# Side chains at the interface of a minibinder and a CopC domain

The target was a CopC domain-containing protein from an Actinomycetes bacterium, and its partner was a helical minibinder of 67 residues.

Target sequence: MKARGKIWFTLSVLIAFQLSINPASAHSRLVNSIPSSNQIVKSHIHSVTLNFNEKILVLENETPNKIQVIQISSGKSKSGKLTVAKSQVKLQFSNPLDKGKYQVKYRVVSEDGHPVQGSYFFSVK

Starting binder sequence: DEDLIELLKRKTREAKEKGDEEKYELFRRLLKRARKLKEMYERGEIPNSGEFVPEQYNIIYKFLKQQ

Structure prediction before any mutation:
Amino acid sequence: MKARGKIWFTLSVLIAFQLSINPASAHSRLVNSIPSSNQIVKSHIHSVTLNFNEKILVLENETPNKIQVIQISSGKSKSGKLTVAKSQVKLQFSNPLDKGKYQVKYRVVSEDGHPVQGSYFFSVK
Amino acid sequence: DEDLIELLKRKTREAKEKGDEEKYELFRRLLKRARKLKEMYERGEIPNSGEFVPEQYNIIYKFLKQQ
């Protein structure tokens, strides 16, 4: 492998896409969330919060971390400001979520370089 | 320019010599991850969810440059 990590990145991995079991799930994982998986909340929600078992990697000029909150009825993503505080990732909405069912999809990178991804649902009454 | 593995080896050693336990453990875990990514790339393996191995490797490199 050449000196700088960027140099070997010019070689593309071709074909052979597959779903794989990520061993990192045994080390890096979502511990809990607010709202929690399958929770039905009675009030408007201003944010979603994800707590991981490890610190989340942060880059100054870009983010490798994403949370997407999708309103199931419309298929639309809800916009928000993403922040990271150690092991916690929060998406803060400008307006509270309307009533309905939501899917949270996440992909973050733990500080040890492992990606952690998944999805869950919650509902606002 | 050091490759990522040699850079991580050096930073791990330096953190240990300084007694910086937090950085030592962090860099040691990153080193383990970078070696795994290199092995996967060399074997032509596709990581979980079709993630691009060189991009994950580059994320670690960018993170280290900010340390």

The site on the target combined a loop from E54 to P64 with a strand-and-turn segment from R107 to Q117. In the starting model, the binder also touched the target's N-terminal stretch around W8. All structures and binding effects described here were computed, not measured.

Each step placed one or two mutations in the template, meaning the best binder so far, beginning with the starting sequence.

## Helix 2, the following loop and their neighbours

Step 1 combined Y41I in helix 2 with K62H in helix 3. Y41 had rested on target W8 and L11, while K62 had touched target L59 and formed a salt bridge with target E62. Once both were introduced, the predicted interaction weakened sharply. No reliable binding pose emerged, and this step alone could not apportion the loss.

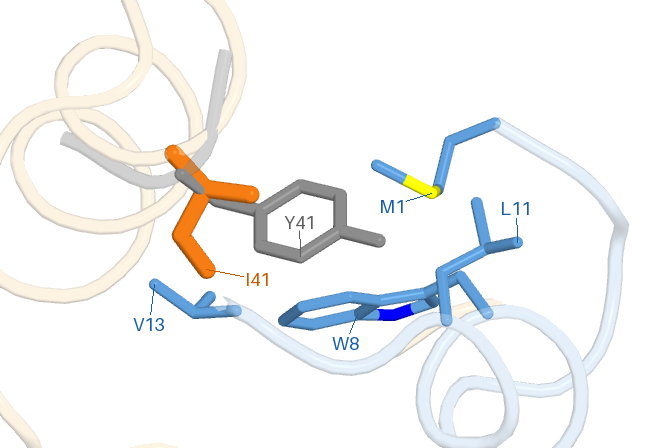
Y41I overlaid on the template's pose, with the old side chain gray, the new one orange, and target W8, L11 and V13 blue. Each close-up shows one of several predicted models, with close polar atoms joined by dashes; the discussion ignores those that don't recur across predictions.

Step 2 made S49L at a loop serine that had only grazed target Q117. Introduced into this binder, it was a predicted setback for binding. The pose was uncertain, but leucine may have been too bulky or too nonpolar for this loop position.

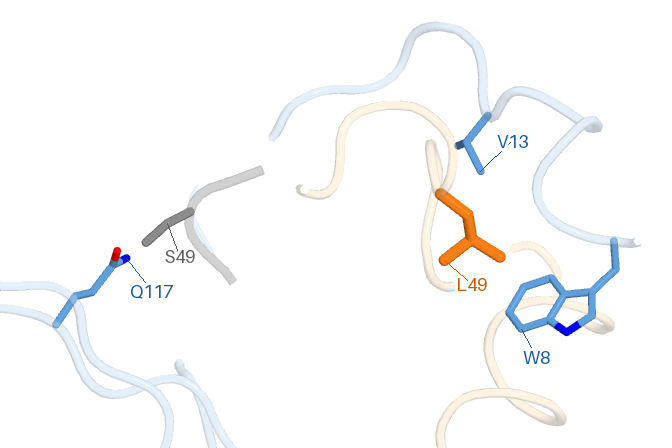
S49L overlaid on the template's pose, with target W8, V13 and Q117.

Step 3 tried L26M in helix 2, where leucine had lain against target E111. The variant was dropped, being predicted to bind far worse. It found no dependable placement, perhaps because flexible methionine could not reproduce leucine's compact, branched shape.

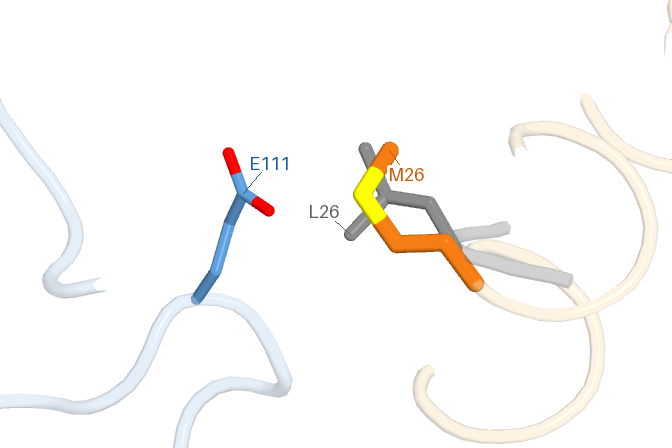
L26M overlaid on the template's pose, with target E111.

Step 4 introduced R29M one turn along, where arginine had leaned on target D112. Given this mutation, the variant was expected to fall far short of the template. Its contacts were unresolved, though losing a positive charge beside an acidic turn was a plausible cause.

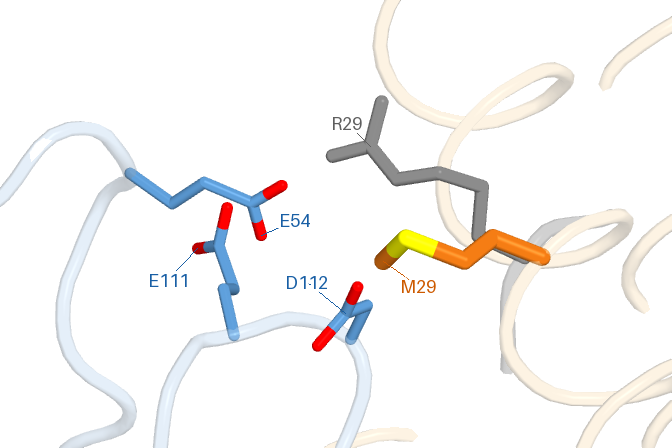
R29M overlaid on the template's pose, with target E54, E111 and D112.

Step 5 paired E22K in helix 2 with I46V in the loop. E22 had formed a salt bridge with target K55, and I46 had brushed target L14, I15, A16 and Q18. With both in place, the modelled interaction weakened, leaving no trustworthy pose. Charge reversal would have removed the salt bridge, but the mutations' effects were not separated.

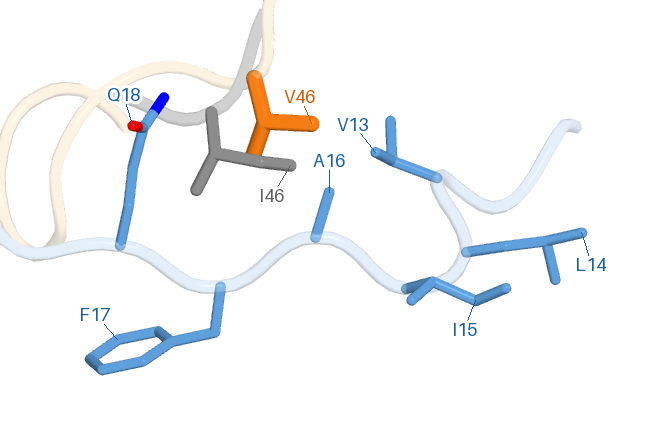
I46V overlaid on the template's pose, with target V13 through Q18.

Step 6 made Y41I alone, replacing the ring that had met target W8 and L11. This was a large setback for predicted binding, again without a settled pose. Y41I therefore did harm even without K62H, possibly because isoleucine lacked the broad face of an aromatic ring.

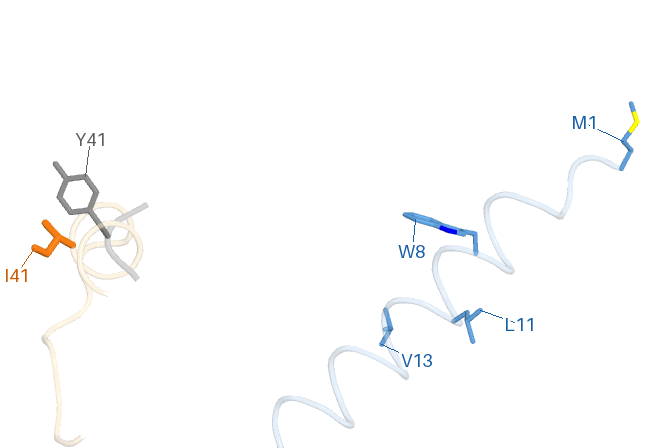
Y41I with target M1, W8, L11 and V13.

## The adjoining faces of helices 2 and 3

Step 7 placed F63Y in helix 3, where phenylalanine had sat against target L57. The variant was set aside, with weaker predicted binding. Its pose was uncertain, but the added hydroxyl may have been awkward to bury beside a leucine.

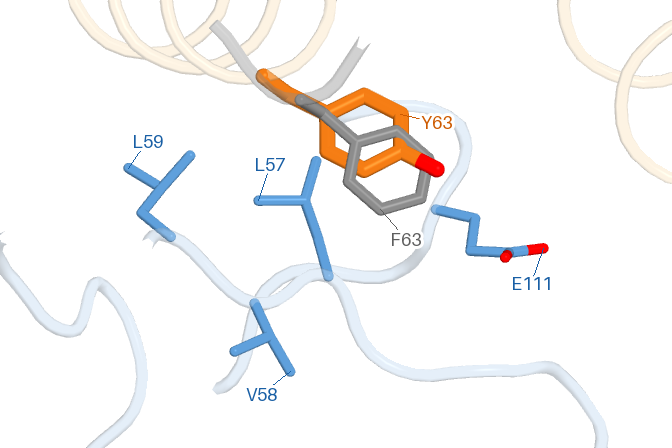
F63Y with target L57, V58, L59 and E111.

Step 8 made L30F at a helix 2 leucine that had touched target D112. The variant was expected to fall well short of the template. It could not be placed reliably, and the larger ring may have crowded the target's turn.

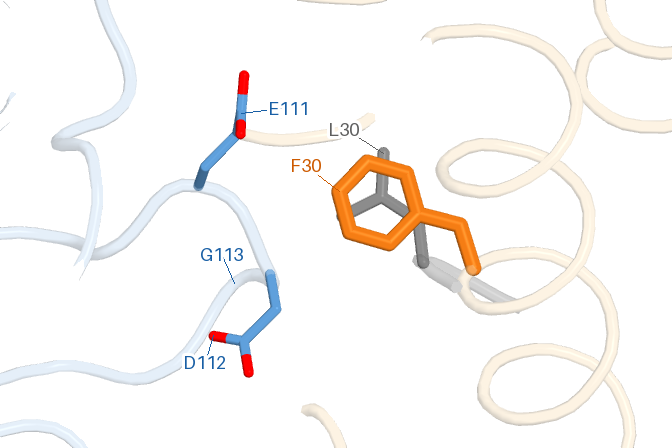
L30F with target E111, D112 and G113.

Step 9 introduced Y57K in helix 3, where tyrosine had rested on target W8. Once lysine was there, the computed interaction weakened greatly and no clear pose remained. A flexible, charged chain was probably a poor substitute for aromatic packing.

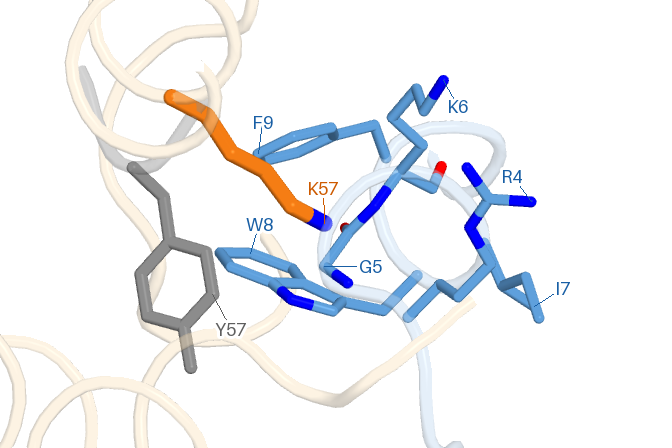
Y57K overlaid on the template's pose, with target R4 through F9, including W8.

Step 10 tried E22F at the salt-bridge partner of target K55. In this binder it was a major predicted setback, with no dependable pose. Both replacements at position 22 removed its negative charge, suggesting that the charge mattered, although the contacts did not explain the steeper loss here.

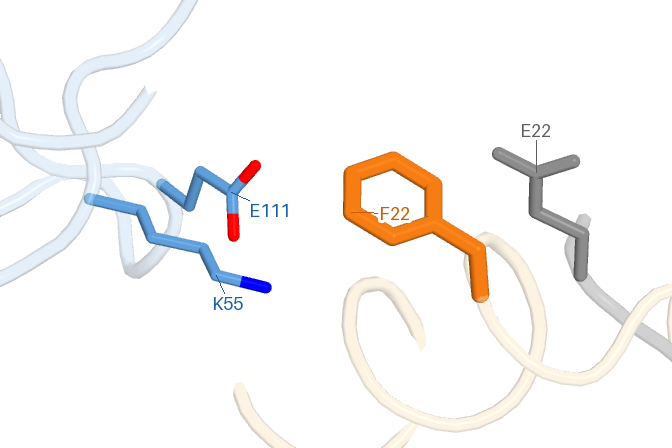
E22F with target K55 and E111.

Step 11 made Q66A near the end of helix 3. Glutamine had lain against target L59 and E60 and hydrogen-bonded to the latter's backbone. The variant was discarded, as it was predicted to bind far worse. Its pose was unresolved, and alanine, short and without a side-chain amide, presumably could not anchor this end of the helix.

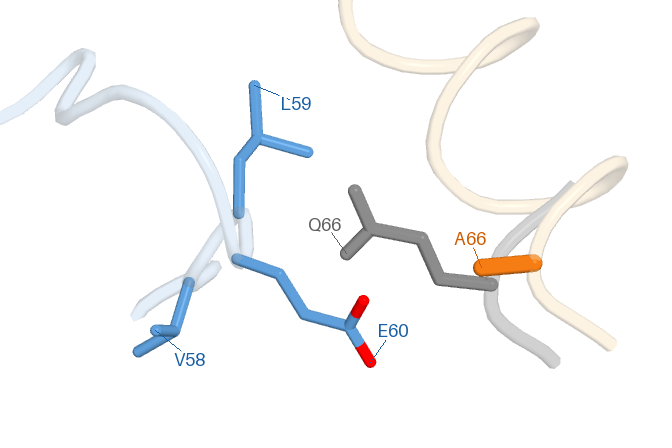
Q66A overlaid on the template's pose, with target V58, L59 and E60.

Step 12 tried F63V at the ring that had contacted target L57. Given valine, the binder was expected to trail the template by a wide margin. No convincing pose appeared, and valine, though hydrophobic, was probably too short to fill the ring's space.

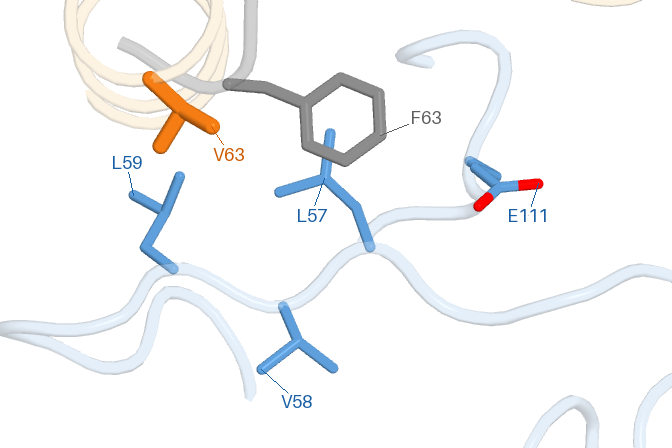
F63V overlaid on the template's pose, with target L57, V58, L59 and E111.

Step 13 introduced K36E at a helix 2 lysine with no consistent target contact. Once it was made, the predicted interaction strengthened, and this variant became the template. The pose shifted, E36 lightly touched target H114, and binder E51 lost its contact with target P115. Glutamate may have suited the histidine better, or eased repulsion along a helix rich in positive charge.

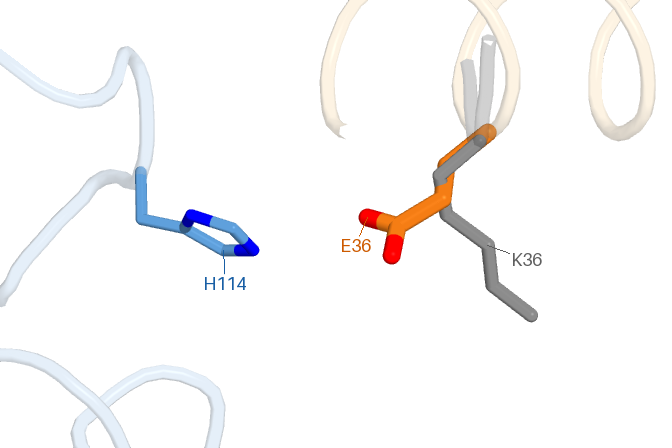
K36E with target H114.

Step 14 placed F63M in the new template, where phenylalanine had touched target L57 and E111. It was a large setback for computed binding and gave no reliable pose. Alongside the tyrosine and valine results, this suggested a preference for a flat, wholly nonpolar ring.

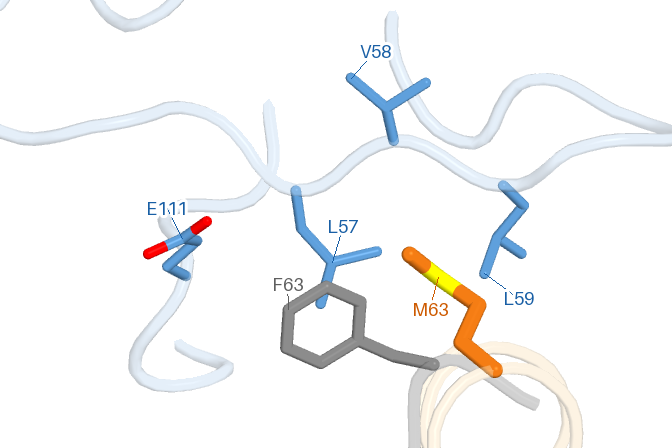
F63M overlaid on the template's pose, with target L57, V58, L59 and E111.

## Around the target's strands

Step 15 made E51L in the binder's loop, where glutamate had lain against target R107 and formed a salt bridge with it. The variant was a keeper, predicted to bind far better, and became the template. In a shifted pose, L51 rested on target R107 and P115. Binder N48 and G50 gained backbone hydrogen bonds to target Q117 and R107, respectively, and binder I59 reached target V109.

Arginine has a hydrocarbon stem as well as a charged tip, and proline offers a nonpolar ring. Covering these surfaces, together with the new backbone bonds, may have outweighed the lost salt bridge.

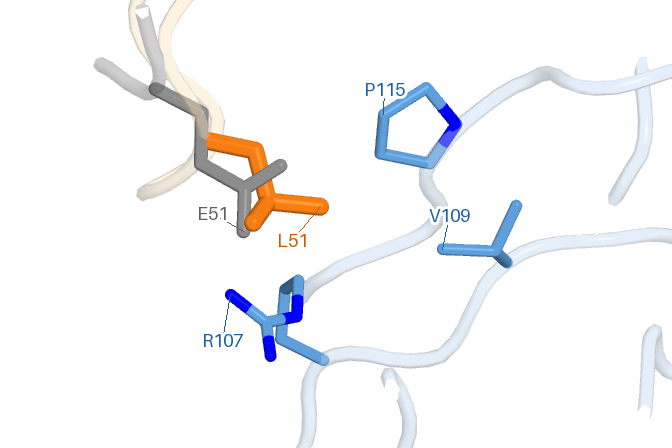
E51L with target R107, V109 and P115.

Step 16 combined K32A in helix 2 with F52S in the loop, neither position having held a lasting target contact. Given the pair, the variant was expected to surpass the template, and both were carried forward. The new residues made no steady contact either, while binder G50 lost its bond to target R107 and binder L51 left target P115. The contacts did not explain the gain, and neither mutation could be credited alone.

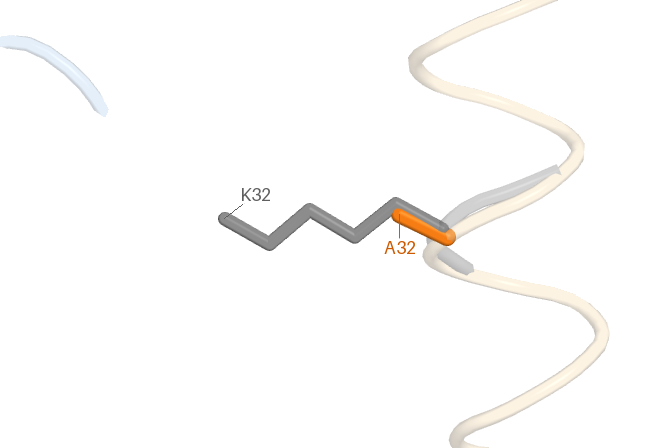
K32A, with no target residue near enough to be drawn.

Step 17 tried R33L in helix 2, where arginine had lain across target G113 and H114. Once leucine was introduced, the modelled interaction weakened greatly. L33 touched the same residues, and the G50 and L51 contacts lost in step 16 returned. However, hydrogen bonds from binder E36 to target H114 and from binder N48 to target Q117 disappeared, as did the contact between binder I60 and target G113. Arginine may therefore have helped to position the surrounding interface.

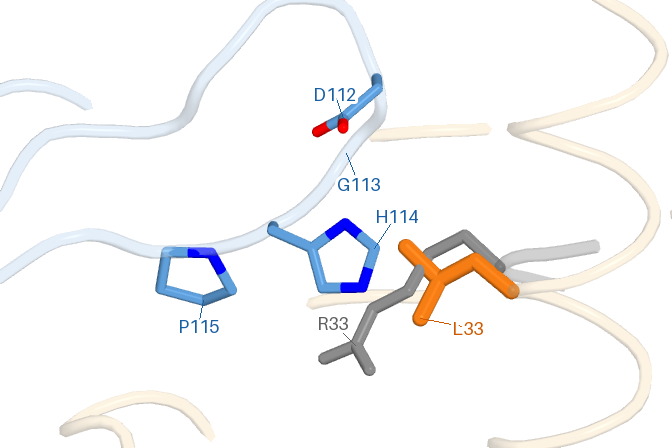
R33L with target D112, G113, H114 and P115.

## The binder's loop and helix 3

Step 18 paired N48L in the loop with I59V in helix 3. N48 had made a backbone hydrogen bond to target Q117, and I59 had touched target L57 and P64. Together they were a predicted setback. Both new residues kept the same partners, so the contacts left the loss unexplained. Looser packing by valine and an altered loop shape were both possible.

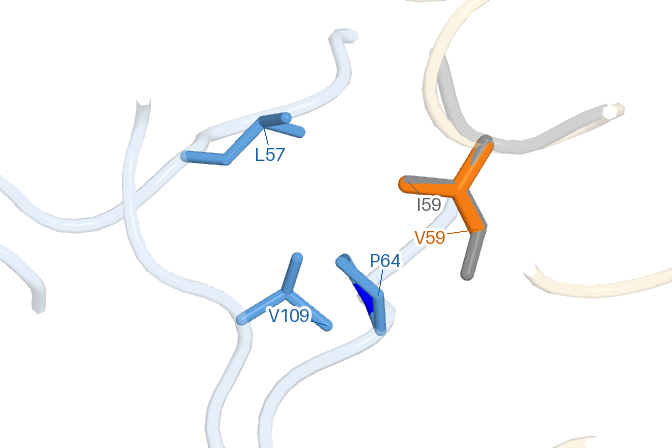
I59V with target L57, P64 and V109, the old binder overlaid on the new pose.

Step 19 combined K62Y and F63H. K62 had contacted target L59 and E62, forming a salt bridge with the latter, while F63 had met target L57 and E111. The variant was dropped, with far weaker predicted binding and no credible pose. Losing the charge pair, making the ring more polar, or both could have been responsible.

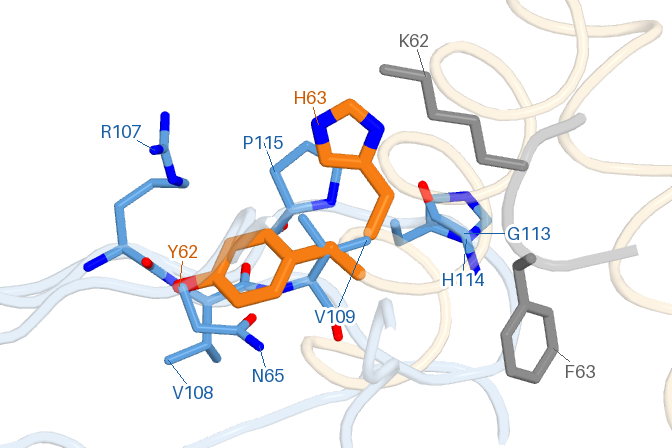
K62Y and F63H overlaid on the template's pose, with target N65, R107, V109, H114 and P115.

## The interface as a whole

The best design came from step 16 and carried K32A, K36E, E51L and F52S. It was predicted to bind far better than the start, through a confidently modelled interface.

Final binder sequence: DEDLIELLKRKTREAKEKGDEEKYELFRRLLARARELKEMYERGEIPNSGLSVPEQYNIIYKFLKQQ

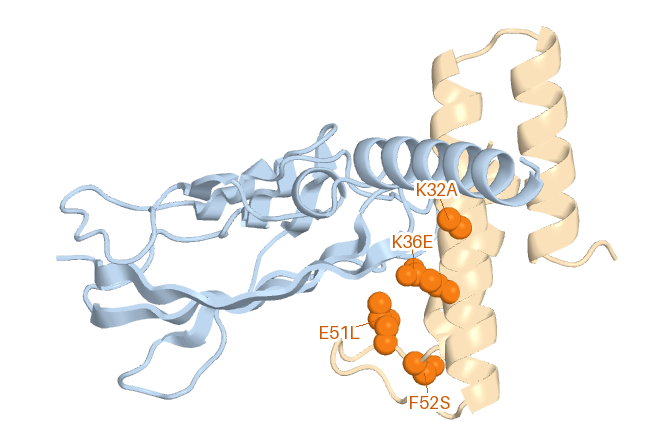
The whole final complex, with the target pale blue, the binder pale orange and side chains that differ from the start as orange spheres.

On binder helix 2, the predictions favored complementary charges around closely fitting leucines. An acid at 22 faced target K55, arginine at 29 met target E54 and D112, and leucines at 26 and 30 covered target E111 and D112. Arginine at 33 and glutamate at 36 shared target H114. In the binder's loop, the models favored serine over leucine at 49 and leucine over glutamate at 51, with backbone hydrogen bonds to target R107 and Q117.

On binder helix 3, they favored phenylalanine at 63 against target L57 and glutamine at 66 reaching the backbone of target V58 and E60. Binder I59 and K62 added packing and a salt bridge, though neither was changed alone. The binder's tyrosines at 41 and 57 mattered in the starting design, but their contacts with target W8 were absent from the final interface.

The changes to avoid, according to these predictions, were removing the charges at binder positions 22, 29 or 33, reshaping the leucines at 26 or 30, trimming Q66, and replacing F63 with anything smaller, more flexible or more polar.